Nanobody design against a HIT domain-containing protein

A phenylalanine on a helix marks this site on the target, a HIT domain-containing protein from Eutetramitia, and the neighboring loop carries leucine, alanines and a cysteine. All structures and binding outcomes here are computed, not measured.

Target sequence: MSEHHQHGNKPGVSADHLAVNPSDTLFAKFARGELACAKVYEDDDVLCFKDINPQAPVHFLIIPKQVQLGNVHSATENDIQALGKLLYVAGLVAKQENLLDGYRLVINSGIHGQQSINYLHIHMIAGRHMKWPPG

Starting nanobody: QVQLQESGGGLVQAGGSLRLSCAGSGRTSSISIMAWFRQAPGKEREFVSSILLEDGETVYRDSVKGRFTIARDNAANAVYLQMNSLKPEDTAVYYCAAVDGPLFRLYWGQGTQVTVSS

Predicted starting complex, target first:
Amino acid sequence: MSEHHQHGNKPGVSADHLAVNPSDTLFAKFARGELACAKVYEDDDVLCFKDINPQAPVHFLIIPKQVQLGNVHSATENDIQALGKLLYVAGLVAKQENLLDGYRLVINSGIHGQQSINYLHIHMIAGRHMKWPPG
Amino acid sequence: QVQLQESGGGLVQAGGSLRLSCAGSGRTSSISIMAWFRQAPGKEREFVSSILLEDGETVYRDSVKGRFTIARDNAANAVYLQMNSLKPEDTAVYYCAAVDGPLFRLYWGQGTQVTVSS
């Protein structure tokens, strides 16, 4: 018997993966410690781990642990601290991993942003020259 | 496009041991995480343990720490779960799961029954 509708983490811009409740996503399981991931940094509020399919020599994902938001526009004022901590941790990780030659932080949102999983995450991409314009 | 086959379930007395195995077939080269979940009658499926195949890092549900050990079998893209000091509350259908990294997709096996009698 298959699980109740796991809208697959299908590649591309399909809306099926964005209909999954954030608390039911793989990233929520990483945040709760229910699946192992390649951790780069973790505290009570934030988890940073290596992207399994890296797009650069350094490719990390930074996620909140205490709130399960699908995207930034779902946040309320009660989530300001959680959002701020994501950026703060990105800075800590940049120092920890010696990425001061440069990096890019990306949040993909919705179909046009090519969001692949319905759990708020920041991509940290580094170790090469980033192209301009973005996207 | 990944198929998982569990084995090793059965009936055992409390305090006993069982070893579950899970072998993957199909397109397994992109599998990054393997895991065990379990489901007791009338309950939701719950996480038991996982292992990251890249470096062997493991995670355990608190109630099984120190009693269960997950480990990979490098030769077969497989994992096993060594279950020691079994308790009646460990009775459940145990499911193997695998995470496809690029797709962030979770594949499930068919489950194997573990019954622990007092």
């Amino acid at each position: 018997m298959s699980e109740h509708h796991q809208h697959g983490n299908k590649p591309g811009v399909s809306a099926d993966h964005l209909a999954v409740n954030p608390s039911d996503t793989l990233f929520a399981k990483f945040a709760r410690g229910e699946l192992a991931c390649a951790k780069v940094y973790e505290d009570d509020d934030v988890l940073c781990f290596k992207d399994i399919n890296p797009q650069a020599p350094v490719h990390f994902l930074i996620i909140p642990k205490q709130v399960q938001l699908g995207n930034v526009h779902s946040a309320t004022e009660n989530d300001i601290q959680a959002l701020g901590k994501l950026l703060y941790v990105a800075g800590l990780v940049a120092k920890q991993e010696n990425l001061l030659d440069g990096y890019r932080l990306v949040i993909n949102s919705g179909i046009h942003g090519q969001q692949s999983i319905n759990y708020l995450h920041i991509h940290m991409i580094a170790g090469r020259h980033m192209k301009w314009p973005p996207g | 496009q990944v198929q998982l086959q569990e084995s090793g379930g059965g009936l055992v007395q409390a305090g006993g041991s069982l070893r579950l195995s899970c072998a993957g077939s199909g397109r397994t080269s992109s599998i990054s995480i393997m895991a065990w979940f379990r489901q007791a009658p009338g309950k939701e499926r719950e996480f038991v343990s996982s292992i990251l195949l890249e470096d062997g890092e493991t995670v355990y549900r608190d109630s099984v720490k120190g009693r269960f050990t997950i480990a990979r079998d490098n030769a077969a893209n497989a994992v096993y779960l060594q279950m020691n000091s079994l308790k009646p509350e460990d009775t459940a259908v145990y499911y193997c799961a695998a995470v496809d990294g690029p797709l962030f997709r979770l594949y499930w096996g068919q489950g194997t029954q573990v019954t622990v009698s007092s």

Numbering runs sequentially along each chain, not by an antibody scheme. Initially the binder meets the target's helix (Leu26, Phe27, Lys29, Phe30) with Ile33 of CDR1 and Val99, Phe104 and Leu106 of CDR3. CDR2 lies along the target's loop from Leu35 to Ala38, and framework Phe47 rests on target Glu34. Each candidate is made from the running best, and its edits carry forward only where stated.

R105K replaces a CDR3 arginine that only grazes target Lys10. With this edit, the binder is predicted to hold the target about as firmly. The lysine finds no steady contact, so swapping one positive side chain for another at the rim probably changes little.

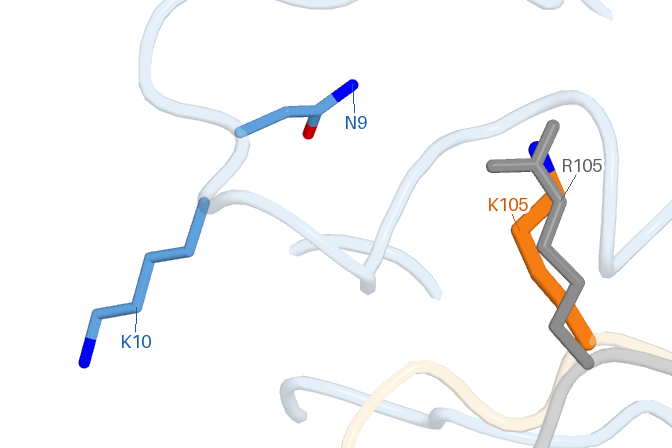
R105K near target Asn9 and Lys10, with the old side chain gray, the new one orange and target residues blue. Throughout, dashed lines are the polar contacts of just the one model drawn; only those that persist from model to model count as bonds in the text.

L52I and E57F in CDR2 come with V99L and L103I in CDR3. Leu52 rests on target Cys37 and Ala38, and Val99 on Leu26, while Glu57 skims Ala36 through Lys39 and Leu103 skims Asn9. In the model, these edits strongly disfavor binding. No reliable pose emerges, and the loss cannot be assigned to any one edit.

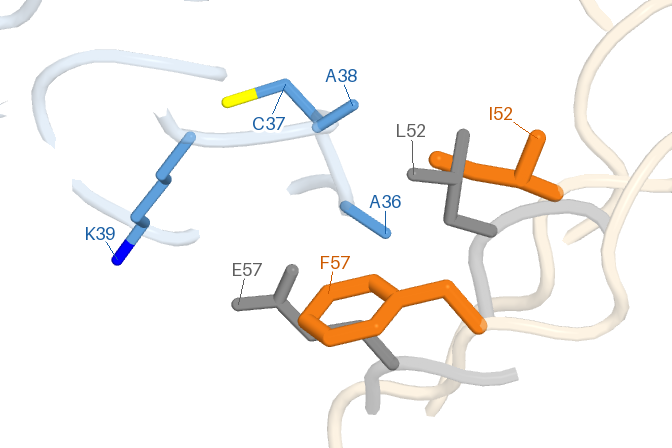
L52I and E57F beside target Ala36 through Lys39.

I33F, V59N, R105D and L106T span all three CDRs. Ile33 sits against target Phe30, Val59 against Ala36 and Leu106 against Lys29, with Arg105 brushing Lys10. The mutant is expected to bind far less avidly than the running best. Its placement is uncertain. Making two nonpolar contact residues polar while enlarging another could spoil the fit, though the effects are not separable.

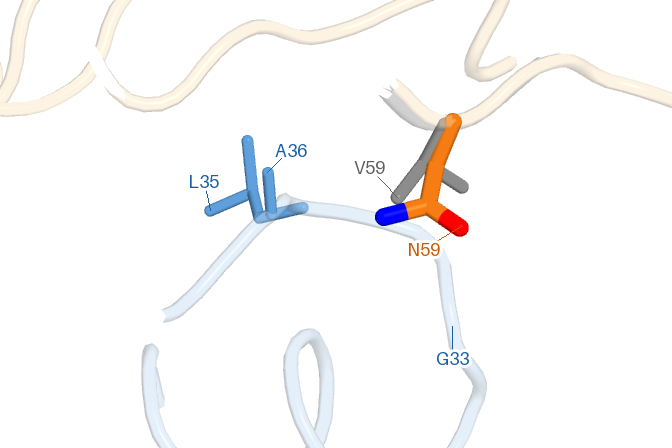
V59N laid onto the earlier pose, near target Gly33, Leu35 and Ala36.

S50H changes a CDR2 serine that touches target Leu35 and hydrogen-bonds to the backbone of Ala36. Predicted binding after this edit deteriorates sharply. The binder has no dependable pose, plausibly because a histidine ring cannot fit where a small hydroxyl approaches the target's main chain.

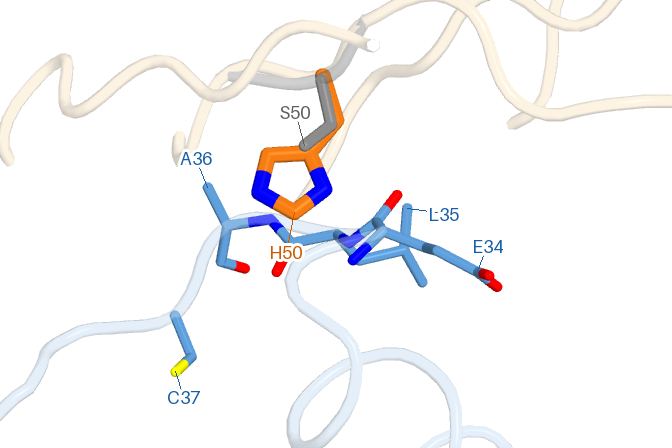
S50H laid onto the earlier pose, beside target Glu34 through Cys37.

L103N puts an amide in place of a CDR3 leucine that just reaches target Asn9. Following this edit, the target is predicted to be bound about as well as by the running best. The asparagine only brushes target His7 and Gly8, suggesting that this position contributes little.

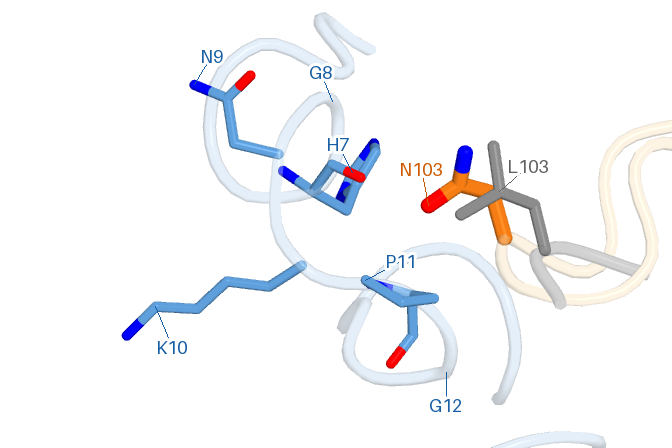
L103N near target His7 through Gly12.

S32R, I51M, L52M and G101I alter all three CDRs. Of the old residues, only Leu52 is well seated, on target Cys37 and Ala38. Ser32 and Gly101 lightly touch target Ile52, and Ile51 grazes Ala36. With these edits, the modelled binder holds the target less firmly. No clear pose results. Arginine and isoleucine may crowd target Ile52, but either methionine could also be responsible.

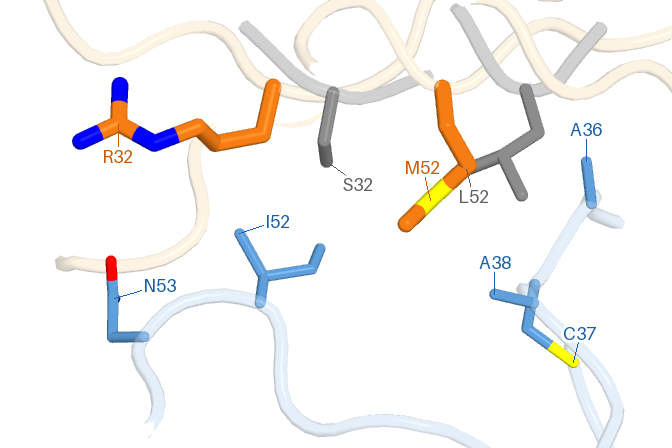
L52M and S32R with target Ala36 through Ala38, Ile52 and Asn53.

S50G removes the side chain that meets target Leu35 and bonds to the Ala36 backbone. This edit is predicted to disfavor binding strongly. The complex has no trustworthy arrangement. Glycine cannot crowd anything, so the likely cost is the missing hydroxyl, perhaps with added backbone flexibility.

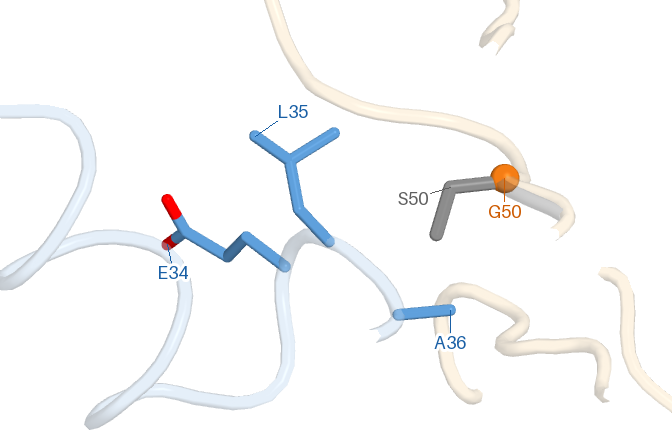
S50G laid onto the earlier pose, beside target Glu34, Leu35 and Ala36.

V59F enlarges the CDR2 valine that lies against target Ala36. By prediction, the mutant should bind less avidly than the running best. It cannot be placed with confidence. Since phenylalanine is also nonpolar, size or shape is the likelier problem.

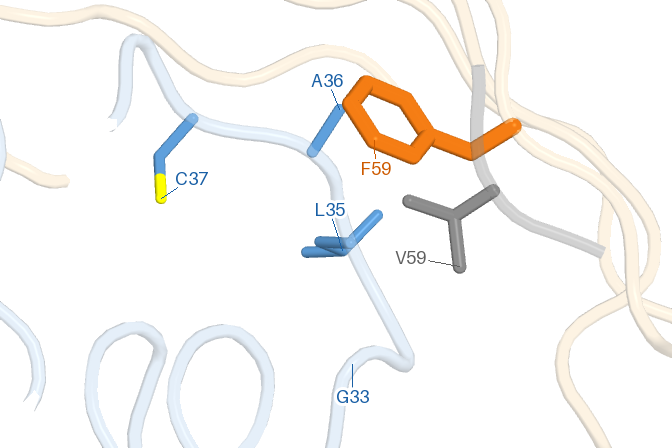
V59F near target Gly33, Leu35, Ala36 and Cys37.

S50F puts an aromatic ring where the serine contacts target Leu35 and the Ala36 backbone. Computed binding after this edit deteriorates greatly. No settled pose is found. The ring offers no hydroxyl for the backbone and probably has too little room.

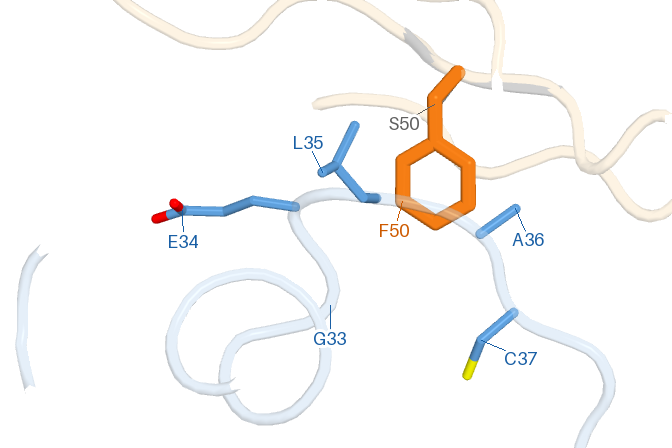
S50F laid onto the earlier pose, along target Gly33 through Cys37.

E57I replaces the CDR2 glutamate that loosely borders target Ala36 through Lys39. Following this edit, the target is expected to be bound far better than by the running best. Ile57 settles against target Ala38. Elsewhere, binder Ile33 and Val99 gain contact with Leu35, and Ser50 adds a hydrogen bond to the Glu34 backbone. Exchanging a charge for a hydrocarbon beside this largely nonpolar stretch probably lets the binder seat more closely. E57I carries forward.

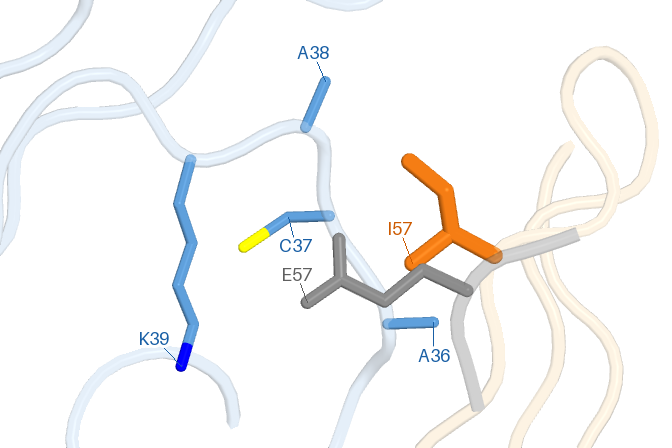
E57I beside target Ala36, Cys37, Ala38 and Lys39.

I33F changes the CDR1 isoleucine that now touches target Phe30 and Leu35. With this edit, the binder is predicted to hold the target much less firmly. The pose becomes uncertain, suggesting that the space between helix and loop suits isoleucine's shape better than a broad, flat ring.

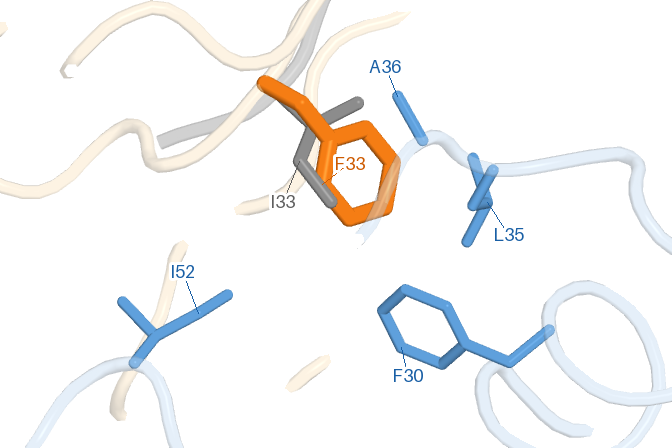
I33F laid onto the earlier pose, among target Phe30, Leu35, Ala36 and Ile52.

I33M, I57Y, V99F and F104W arrive together. Ile33 contacts target Phe30 and Leu35, Ile57 contacts Ala38, Val99 contacts Leu26 and Leu35, and Phe104 now contacts Leu26, Ser116 and Ile117. These edits within the binding region heavily disfavor binding in the model. No credible pose remains. Every replacement is longer or bulkier, so overfilling is plausible, though no single edit can be blamed.

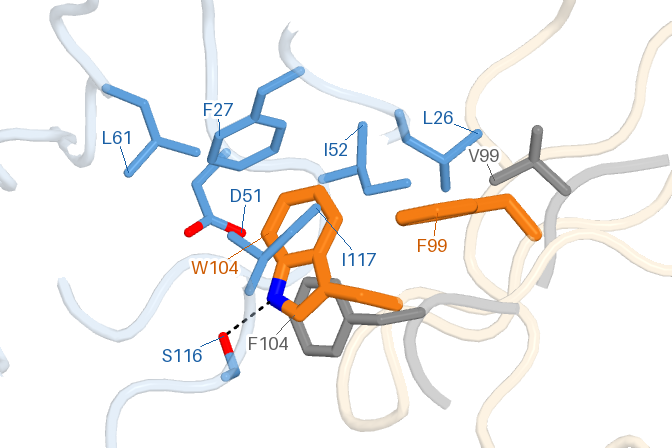
F104W and V99F with target residues including Leu26, Phe27, Ile52 and Ile117.

S50M replaces the serine now hydrogen-bonded to the target backbone at Glu34 and Ala36. The mutant is expected to bind far less avidly than the running best. Its position on the target is unresolved. Methionine is flexible but cannot donate those bonds, and together with histidine, glycine and phenylalanine it points to a need for both small size and a hydroxyl.

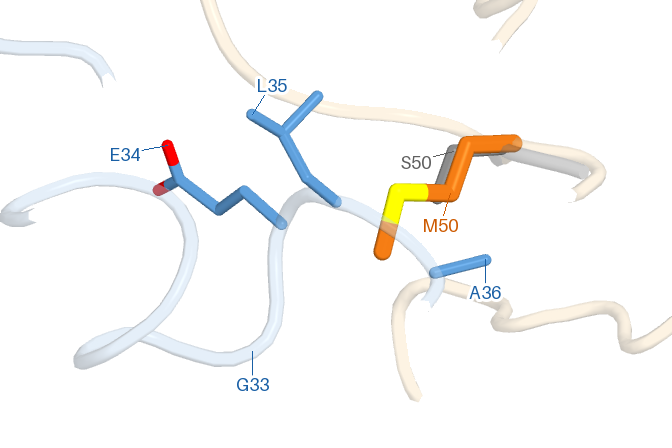
S50M laid onto the earlier pose, along target Gly33 through Ala36.

L106I moves the branch point of a CDR3 leucine lying on target Leu26 and Lys29. Predicted binding after this edit remains comparable. Isoleucine keeps the contact with Lys29 but not with Leu26, which may matter little because binder Val99 and Phe104 also cover that residue. Leu106 stays.

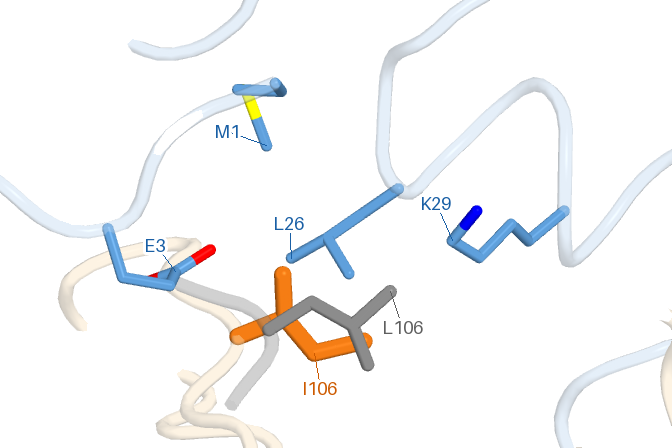
L106I near target Met1, Glu3, Leu26 and Lys29.

I33T puts a smaller, polar side chain where the isoleucine meets target Phe30 and Leu35. Following this edit, the target is predicted to be bound far worse than by the running best. The pose shifts: Thr33 lies against target Ala36 and hydrogen-bonds to its backbone, and binder Phe37 reaches Leu35. Meanwhile Ser50 loses its bond to target Glu34, Ile57 leaves Ala38 and Leu106 leaves Leu26. The new contacts apparently do not repay those losses, and isoleucine's nonpolar shape may be what keeps the binder aligned.

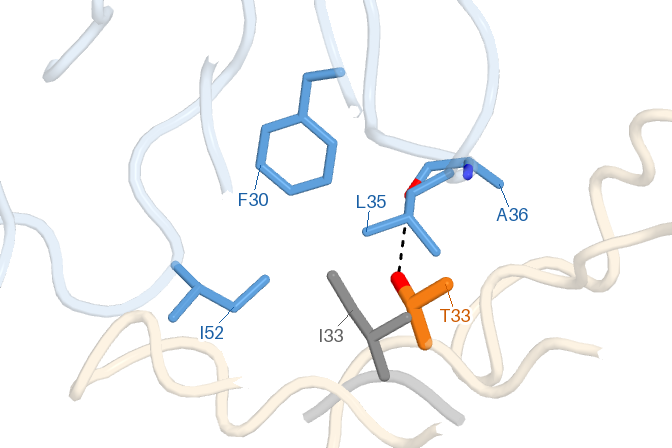
I33T among target Phe30, Leu35, Ala36 and Ile52.

F104M exchanges the CDR3 ring resting on target Leu26, Ser116 and Ile117 for an unbranched chain. With this edit, the modelled binder holds the target more firmly. Met104 keeps target Leu26 and Ile117, gives up Ser116 and reaches Phe27 and Ile52. Its flexibility probably lets it follow this hydrophobic surface more closely than a rigid ring can. F104M carries forward alongside E57I.

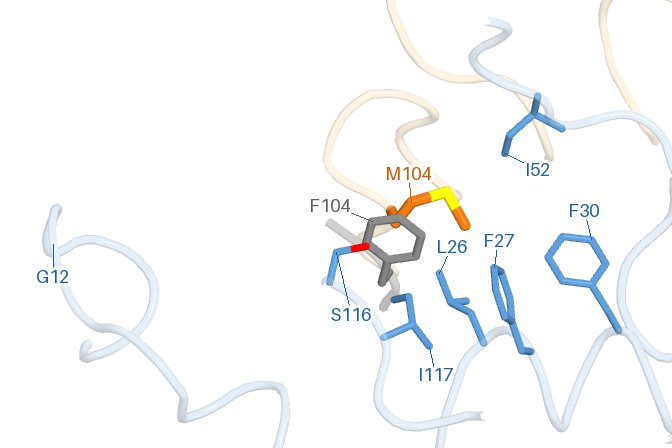
F104M with target residues including Leu26, Phe27, Ile52, Ser116 and Ile117.

S30G and S32A in CDR1 accompany G56D in CDR2 and G101A in CDR3. Ser30 and Gly56 have no stable target contact, Ser32 grazes target Ile52, and Gly101 grazes Ile52 and Asn53. Together these edits are predicted to favor binding. Ala101 now presses on target Ile52, and its backbone hydrogen-bonds to Asn53. Ala32 still only skims Ile52, Gly30 and Asp56 find no lasting partner, and Met104 loses target Phe27 and Ile117. The contacts make Ala101 a plausible contributor, but no candidate isolates it, so the gain belongs to the group. All four edits are kept.

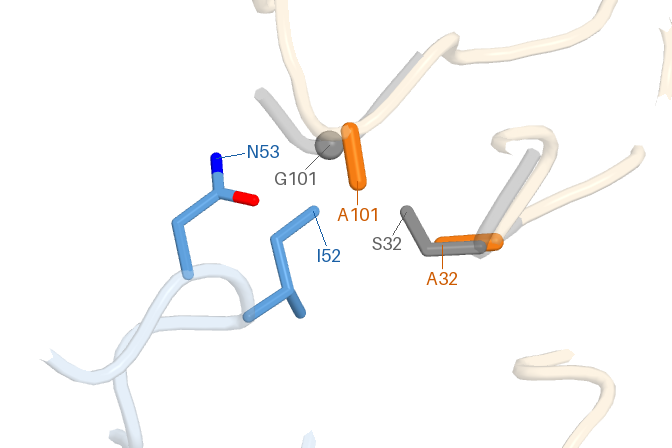
G101A and S32A beside target Ile52 and Asn53.

The best design overall carries S30G, S32A, G56D, E57I, G101A and F104M. Its interface is modelled with confidence, and it is predicted to bind far better than the starting nanobody.

Final sequence: QVQLQESGGGLVQAGGSLRLSCAGSGRTSGIAIMAWFRQAPGKEREFVSSILLEDDITVYRDSVKGRFTIARDNAANAVYLQMNSLKPEDTAVYYCAAVDAPLMRLYWGQGTQVTVSS

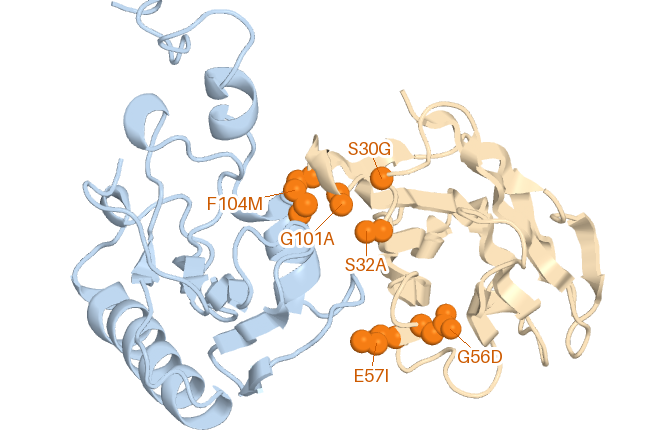
The whole final complex, with the target pale blue, the binder pale orange and side chains that differ from the start as orange spheres.

The predictions favor a binder that covers the target's helix and loop with modestly sized nonpolar side chains, around a serine at position 50 that bonds to the backbone of target Glu34 and Ala36. Along the loop, binder Leu52, Ile57 and Val59 cover Ala36 through Ala38, with isoleucine much preferred to glutamate at 57. Binder Ile33 bridges target Phe30 and Leu35, and Val99 bridges Leu26 and Leu35. A flexible methionine at 104 suits target Leu26 and Ile52, while a small Ala101, favored as part of a group, meets Ile52 and Asn53. Framework Phe37 and Phe47 flank the site at target Lys29 and Glu34.

The same predictions argue against replacing Ser50, putting a ring or a small polar residue at 33, putting a ring at 59, or enlarging several contact residues at once. The binder's rim is more forgiving: asparagine at 103, lysine at 105 and isoleucine at 106 each leave expected binding about where it was.